Side-chain substitutions in a minibinder for excinuclease ABC subunit C

The target is excinuclease ABC subunit C from Bacteroidota: MFVAYIIRSQVDKSYYIGHSSDIHKRLEYHNLGLSKYTSKKIPWELVYIEIFQNKKEANHRELFLKKQRNRSFYTRLISTDSNQIHLIEREEF

The starting minibinder is: SEEAKRELQAIHDAALAKIKSMTDDIAQGEYFNNLYIMVLKKFQGLPGEIDDAFDSLMSAMSKRSFHIFLKLDKEYQKEEAANQ

A model of the two together, with the target as the first chain:
């Protein structure tokens, strides 16, 4: 299982977009400051998930989302039926 | 830059095979921690590629070995801060 995801900084509400094969470990990775892209705005919360069968599809979706470069687009997207965050089991984000 | 990307990919592929062969959580966490430190120092110009490689490797680790790594990294970062 691979996901394209959006996390939102609780510091300034900025968005970061990525893909992952293990979203729970990936969120811990971000919130422990291990990525140079996200370490300055910890903590991050998971707000968007799309599930894919392979890494290539998740990566393509990530690149599409990044190209939008539009906060309003991401805010609306999070509230749409495309958001599969409800399908992630009761594990902590 | 392309040579560095190929080298990082080769390191990733070897590390993935090693991690998948390990059954000892402590050894697996220690192995990844040492790899993590080396990769961060060697490939500073490729932060996105590093993040992608680590996502794949961490996915192959047991949950316990991953948390062992997190504890080791926390201690490493304290030591680096003290030496700066």
């Amino acid at each position: 299982m691979f996901v394209a995801y959006i996390i939102r900084s609780q510091v300034d509400k900025s968005y970061y977009i990525g893909h992952s094969s293990d979203i729970h470990k990936r969120l811990e990775y971000h919130n422990l400051g291990l990525s140079k892209y996200t370490s300055k705005k910890i903590p991050w919360e998971l707000v968007y998930i799309e599930i894919f069968q392979n890494k290539k599809e998740a990566n393509h979706r990530e690149l599409f989302l990044k190209k939008q470069r539009n906060r309003s687009f991401y805010t609306r997207l999070i509230s749409t039926d495309s958001n599969q965050i409800h399908l992630i089991e009761r594990e902590e984000f | 830059s392309e040579e560095a990307k190929r080298e990082l990919q080769a390191i990733h592929d070897a590390a993935l095979a090693k991690i998948k062969s390990m059954t000892d959580d402590i050894a697996q966490g220690e192995y990844f921690n040492n790899l993590y430190i080396m990769v961060l120092k060697k490939f500073q110009g490729l932060p996105g590629e590093i993040d992608d490689a680590f996502d794949s490797l961490m996915s192959a680790m047991s949950k316990r070995s991953f948390h062992i790594f997190l504890k080791l990294d926390k201690e490493y970062q304290k030591e680096e801060a003290a030496n700066q």

All structures and binding changes here are computed predictions, not laboratory measurements.

Is the binder variant Y36E+D55P predicted to improve on the starting design? Prediction: no, a step backward. In the starting binder, Y36 on helix 2 rests against target L34, while D55 on helix 3 hydrogen-bonds to target S20 and S21. The variant has no reliable placement on the target. Proline may disturb the helix, and glutamate may suit a leucine neighbour poorly, but their effects cannot be separated.

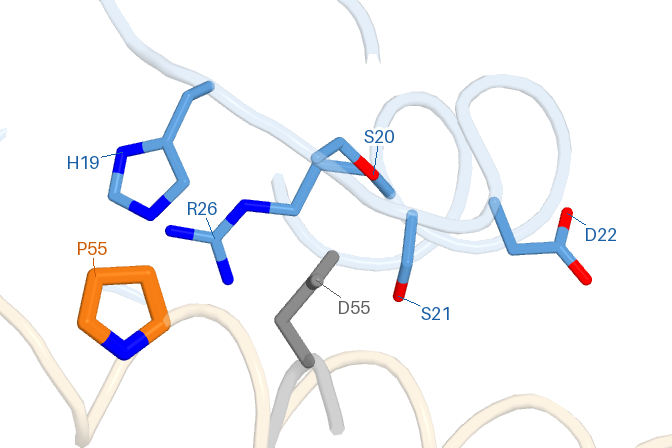
D55P laid onto the earlier pose, with the old side chain gray, the new one orange and target H19, S20, S21, D22 and R26 blue. The close-ups each come from a single predicted structure, whose polar contacts are dashed; the discussion ignores those that don't recur across predictions.

How would you describe the impact of D55I on binding? Prediction: negligible, most likely. Isoleucine gives up the serine hydrogen bonds and leans on target R26 and Y29, while binder D52 gains a salt bridge to R26. The gains appear to offset the losses, and the starting design remains the current lead.

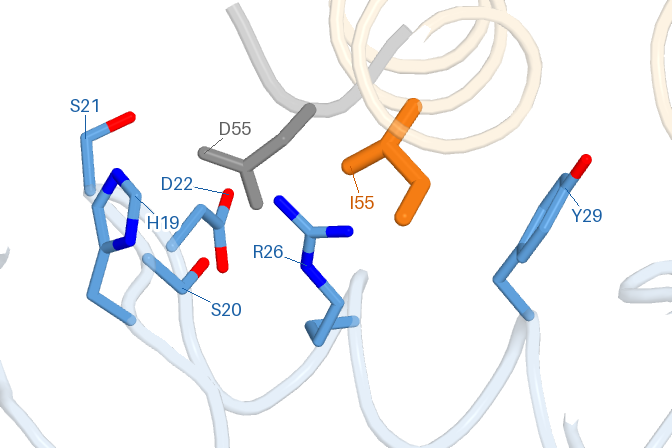
D55I with target H19, S20, S21, D22, R26 and Y29.

True or false: D73Y weakens binding to the target. Prediction: false, it becomes much stronger. On binder helix 4, D73 only grazes target L34, whereas tyrosine packs against both L32 and L34. An aromatic ring plausibly covers these greasy side chains better than a short, charged one. Binder Y36 and M58 also gain contacts, and this variant becomes the current lead.

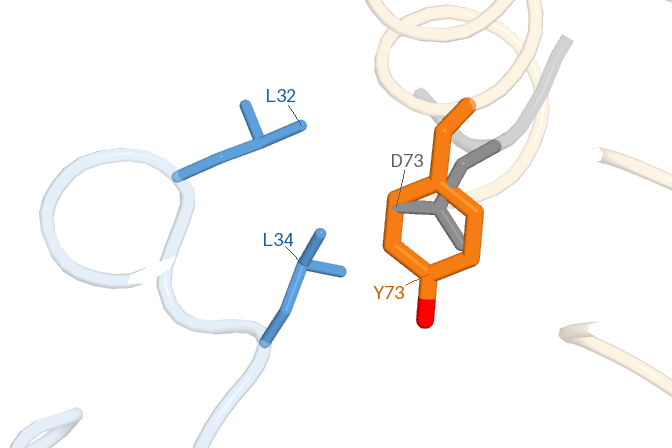
D73Y with target L32 and L34.

Is D51E+D55N expected to improve on the current lead? Prediction: no, a large step backward. On helix 3, the lead's D51 hydrogen-bonds to target Y29 and S35, and its D55 pairs with target R26 as well as the serines. Lengthening one side chain and neutralizing the other leaves no dependable pose, suggesting that this polar network is sensitive to reach, charge or both.

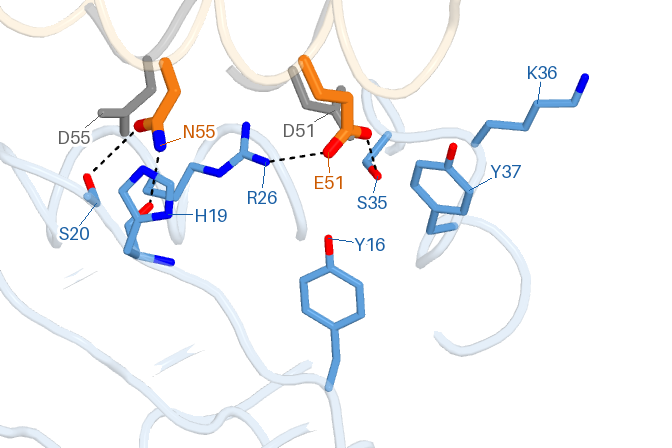
D51E+D55N with target residues including S20, R26 and S35.

What impact does P47I+D51P have on binding? Prediction: strongly negative, most likely. Binder P47 on helix 3 nestles against target K36 and Y37, but isoleucine only brushes K36. Proline at 51 keeps the backbone hydrogen bond to target R26, yet cannot make the side-chain bonds to Y29 and S35. New contacts elsewhere apparently fail to compensate.

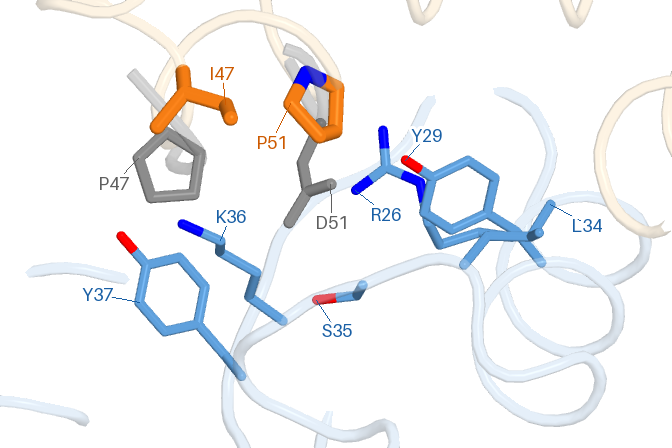
P47I+D51P with target R26, Y29, L34, S35, K36 and Y37.

True or false: D55H+M61Y makes the design a weaker binder. Prediction: true, far weaker. In the current lead, D55 engages target S20, S21 and R26, and the backbone of loop residue M61 hydrogen-bonds to target K25. The bulky rings may fit poorly, but without a trustworthy pose the cause stays open.

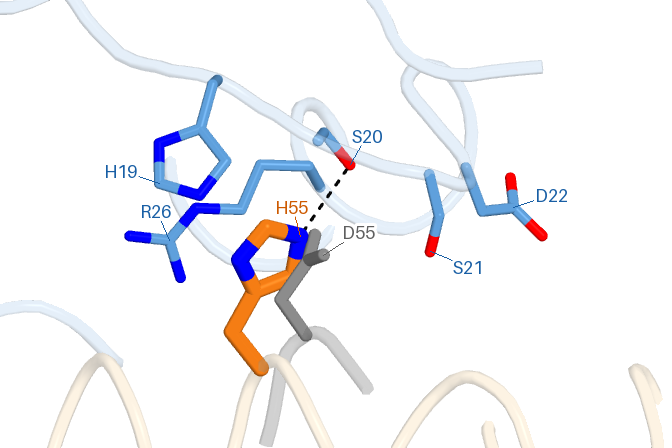
D55H with target H19, S20, S21, D22 and R26.

Is S59T+F66L predicted to improve on the current lead? Prediction: no, a large step backward. Binder S59 on helix 3 only skims the target, while F66 on helix 4 lies against target K25 and E28. Leucine may cover those long side chains less well, though the variant cannot be placed reliably and threonine could share the blame.

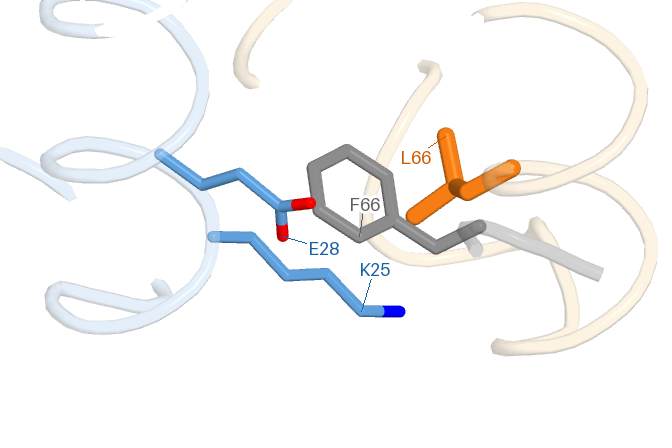
F66L with target K25 and E28.

How does S59H+M61K affect binding? Prediction: very negatively, most likely. Binder S59 sits lightly beside target S21, D22 and K25, and the backbone of M61 bonds to that same lysine. No convincing pose emerges for the variant. Histidine might crowd the site, or the new lysine might repel target K25.

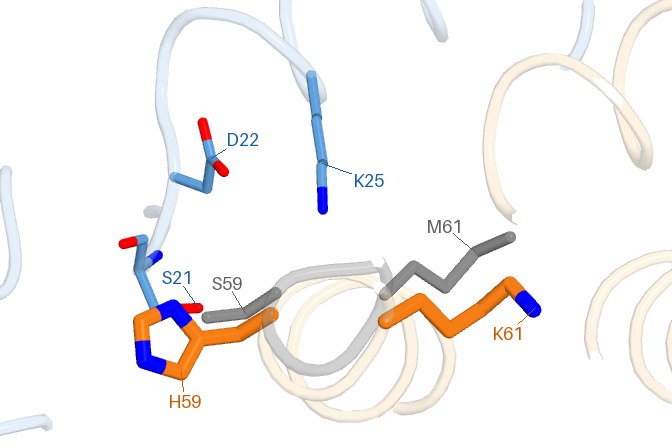
S59H+M61K with target S21, D22 and K25.

True or false: Q44P+L70R weakens binding. Prediction: false, it becomes stronger. On helix 4, binder L70 touches target E28 and L32. Arginine keeps the L32 contact and adds a salt bridge to E28, although binder Y73 lets go of L32. Loop position 44 goes from no steady contact to grazing target K36. The salt bridge is an appealing explanation, but proline may also contribute. Both substitutions join the current lead.

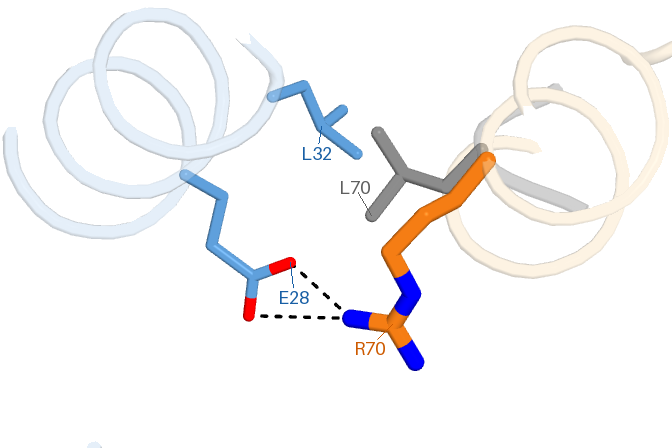
L70R with target E28 and L32.

Is M58D expected to improve on the current lead? Prediction: no, a large step backward. Binder M58 on helix 3 lies against target residues including K25 and Y29, and aspartate leaves no credible pose. This lone substitution suggests that the site needs long, nonpolar packing more than a negative charge near the lysine.

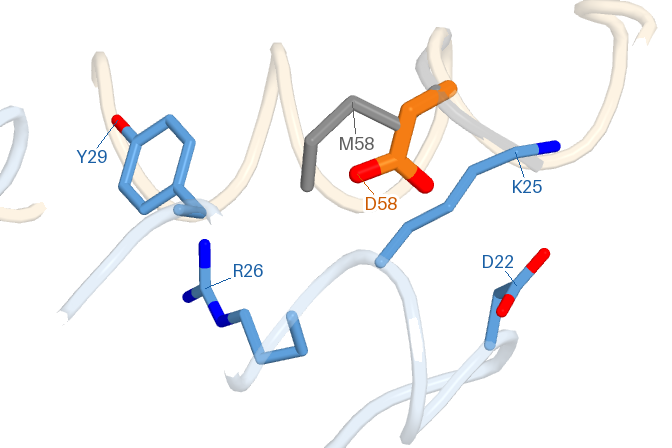
M58D laid onto the earlier pose, with target D22, K25, R26 and Y29.

How would you describe the impact of Y36V+H67R on binding? Prediction: positive, most likely. Valine surrenders the tyrosine's packing against target Y29 and its hydrogen bond to the L34 backbone, keeping only a faint touch on L34. On helix 4, binder H67 has no steady partner in the lead, but arginine reaches target F93, as binder K63 and F66 now do. That new patch may outweigh the losses, though neither substitution is tested alone. Both are carried forward.

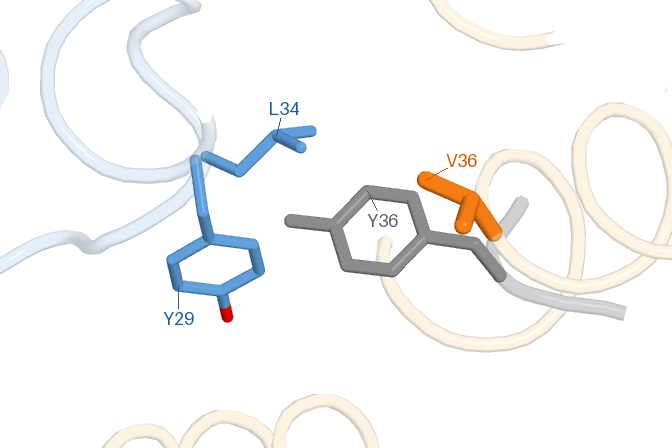
Y36V with target Y29 and L34.

True or false: N34K+R70V makes the design a weaker binder. Prediction: false, its binding barely shifts. Binder position 34 on helix 2 makes no lasting contact either way. Valine at 70 still meets target E28 and L32 but loses the salt bridge and the F93 contact, so that bridge seems dispensable here. The current lead stays.

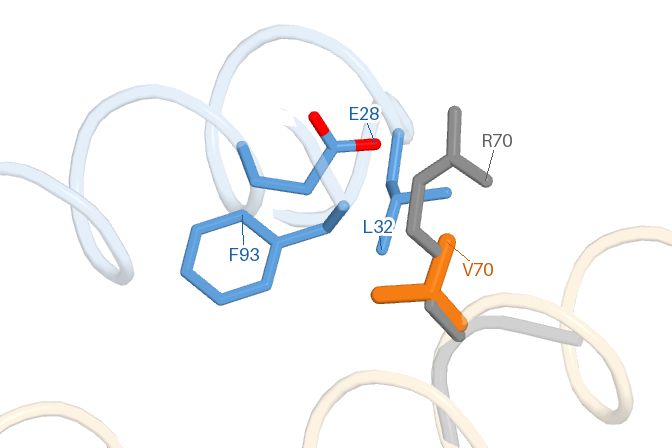
R70V with target E28, L32 and F93.

Is Y73M+Q77F predicted to improve on the current lead? Prediction: no, roughly equal. On helix 4, methionine preserves the tyrosine's contact with target L34, while phenylalanine trades the glutamine's hydrogen bond to the target L32 backbone for packing against L34. This patch seems to accept different kinds of nonpolar cover. Neither substitution is kept.

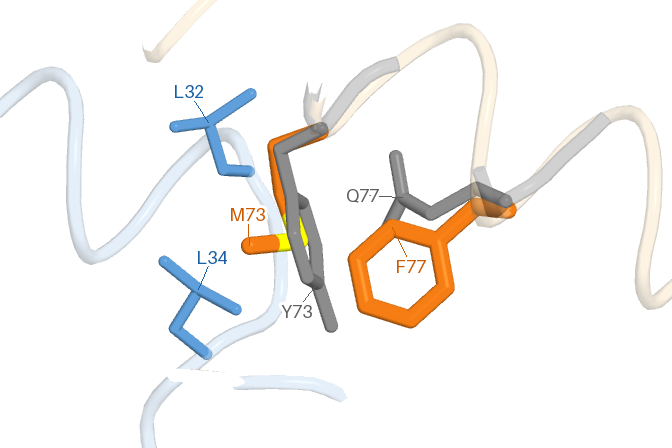
Y73M+Q77F with target L32 and L34.

What impact does G48L+F66D have on binding? Prediction: strongly negative, most likely. Aspartate loses the phenylalanine's contacts with target K25, E28 and F93, and leucine on helix 3 loses the glycine's light touch on target Y37. The binder shifts, and its D51 sheds contacts too. Lost packing, repulsion from target E28 and added bulk at binder position 48 could all contribute.

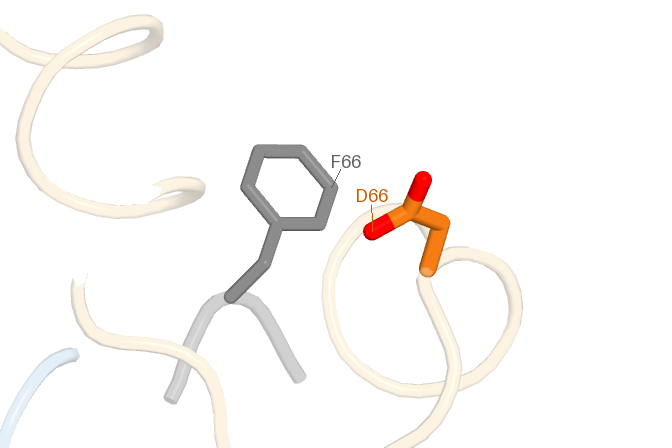
F66D with the old binder laid onto the new pose and no target residue near enough to draw.

True or false: P47W+D55A weakens binding. Prediction: true, it becomes much weaker. Tryptophan keeps contact with target K36 but loses Y37, and alanine holds none of the aspartate's partners. Binder D51 also loses its bonds to target R26 and S35. Unlike the earlier isoleucine, alanine offers no replacement packing, which may matter alongside the tryptophan's bulk.

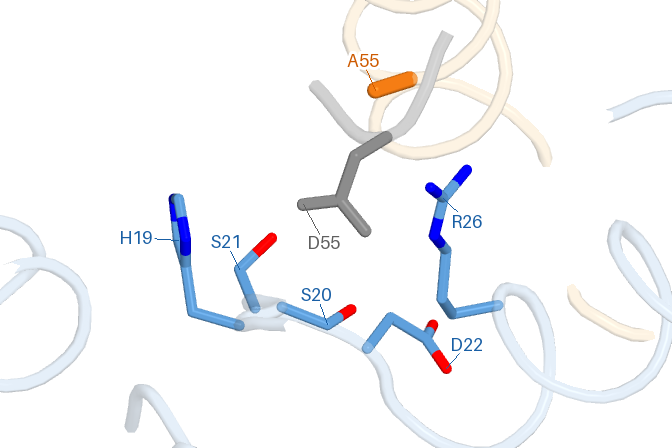
D55A with target H19, S20, S21, D22 and R26.

Is D51A+F66M expected to improve on the current lead? Prediction: no, a large step backward. Alanine touches target R26 and Y29 but lacks the aspartate's hydrogen bonds. Methionine merely grazes target E28, where phenylalanine also covers K25 and F93. New salt bridges from binder D52 apparently cannot offset losses on both helices.

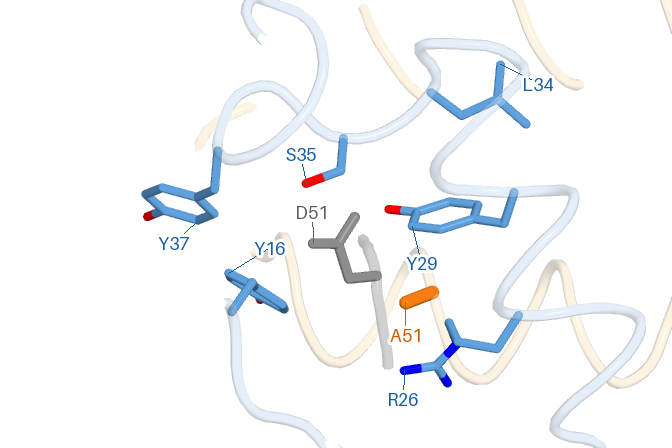
D51A with target Y16, R26, Y29, L34, S35 and Y37.

The best design of the series carries Y36V+Q44P+H67R+L70R+D73Y and is predicted to bind far better than the start, with a confidently modelled interface: SEEAKRELQAIHDAALAKIKSMTDDIAQGEYFNNLVIMVLKKFPGLPGEIDDAFDSLMSAMSKRSFRIFRKLYKEYQKEEAANQ

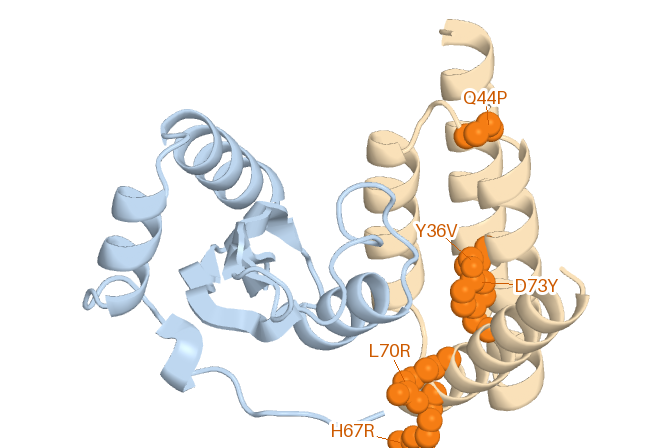
The final complex, with the target pale blue, the binder pale orange and side chains that differ from the start as orange spheres.

The predictions favor a binder that holds this target with helices 3 and 4. On helix 3, they favor proline at 47 against target K36 and Y37, aspartate at 51 bonding to target Y29 and S35, and a long nonpolar side chain at 58 against target K25 and Y29. Position 55 suits aspartate, with its bonds to target S20, S21 and R26, though isoleucine does about as well in the starting design.

On helix 4, they favor phenylalanine at 66 and a large, mostly nonpolar side chain at 73 over target L34, the clearest individual gain. Arginine at 67 beside target F93 and at 70 beside target E28 and L32 each belongs to an improving pair, although 70 also appears to tolerate valine.

The predictions argue against aspartate at 58 or 73. With less certainty, because the evidence comes from paired substitutions, they also discourage replacing binder P47, D51, M61 or F66, or putting proline at 55.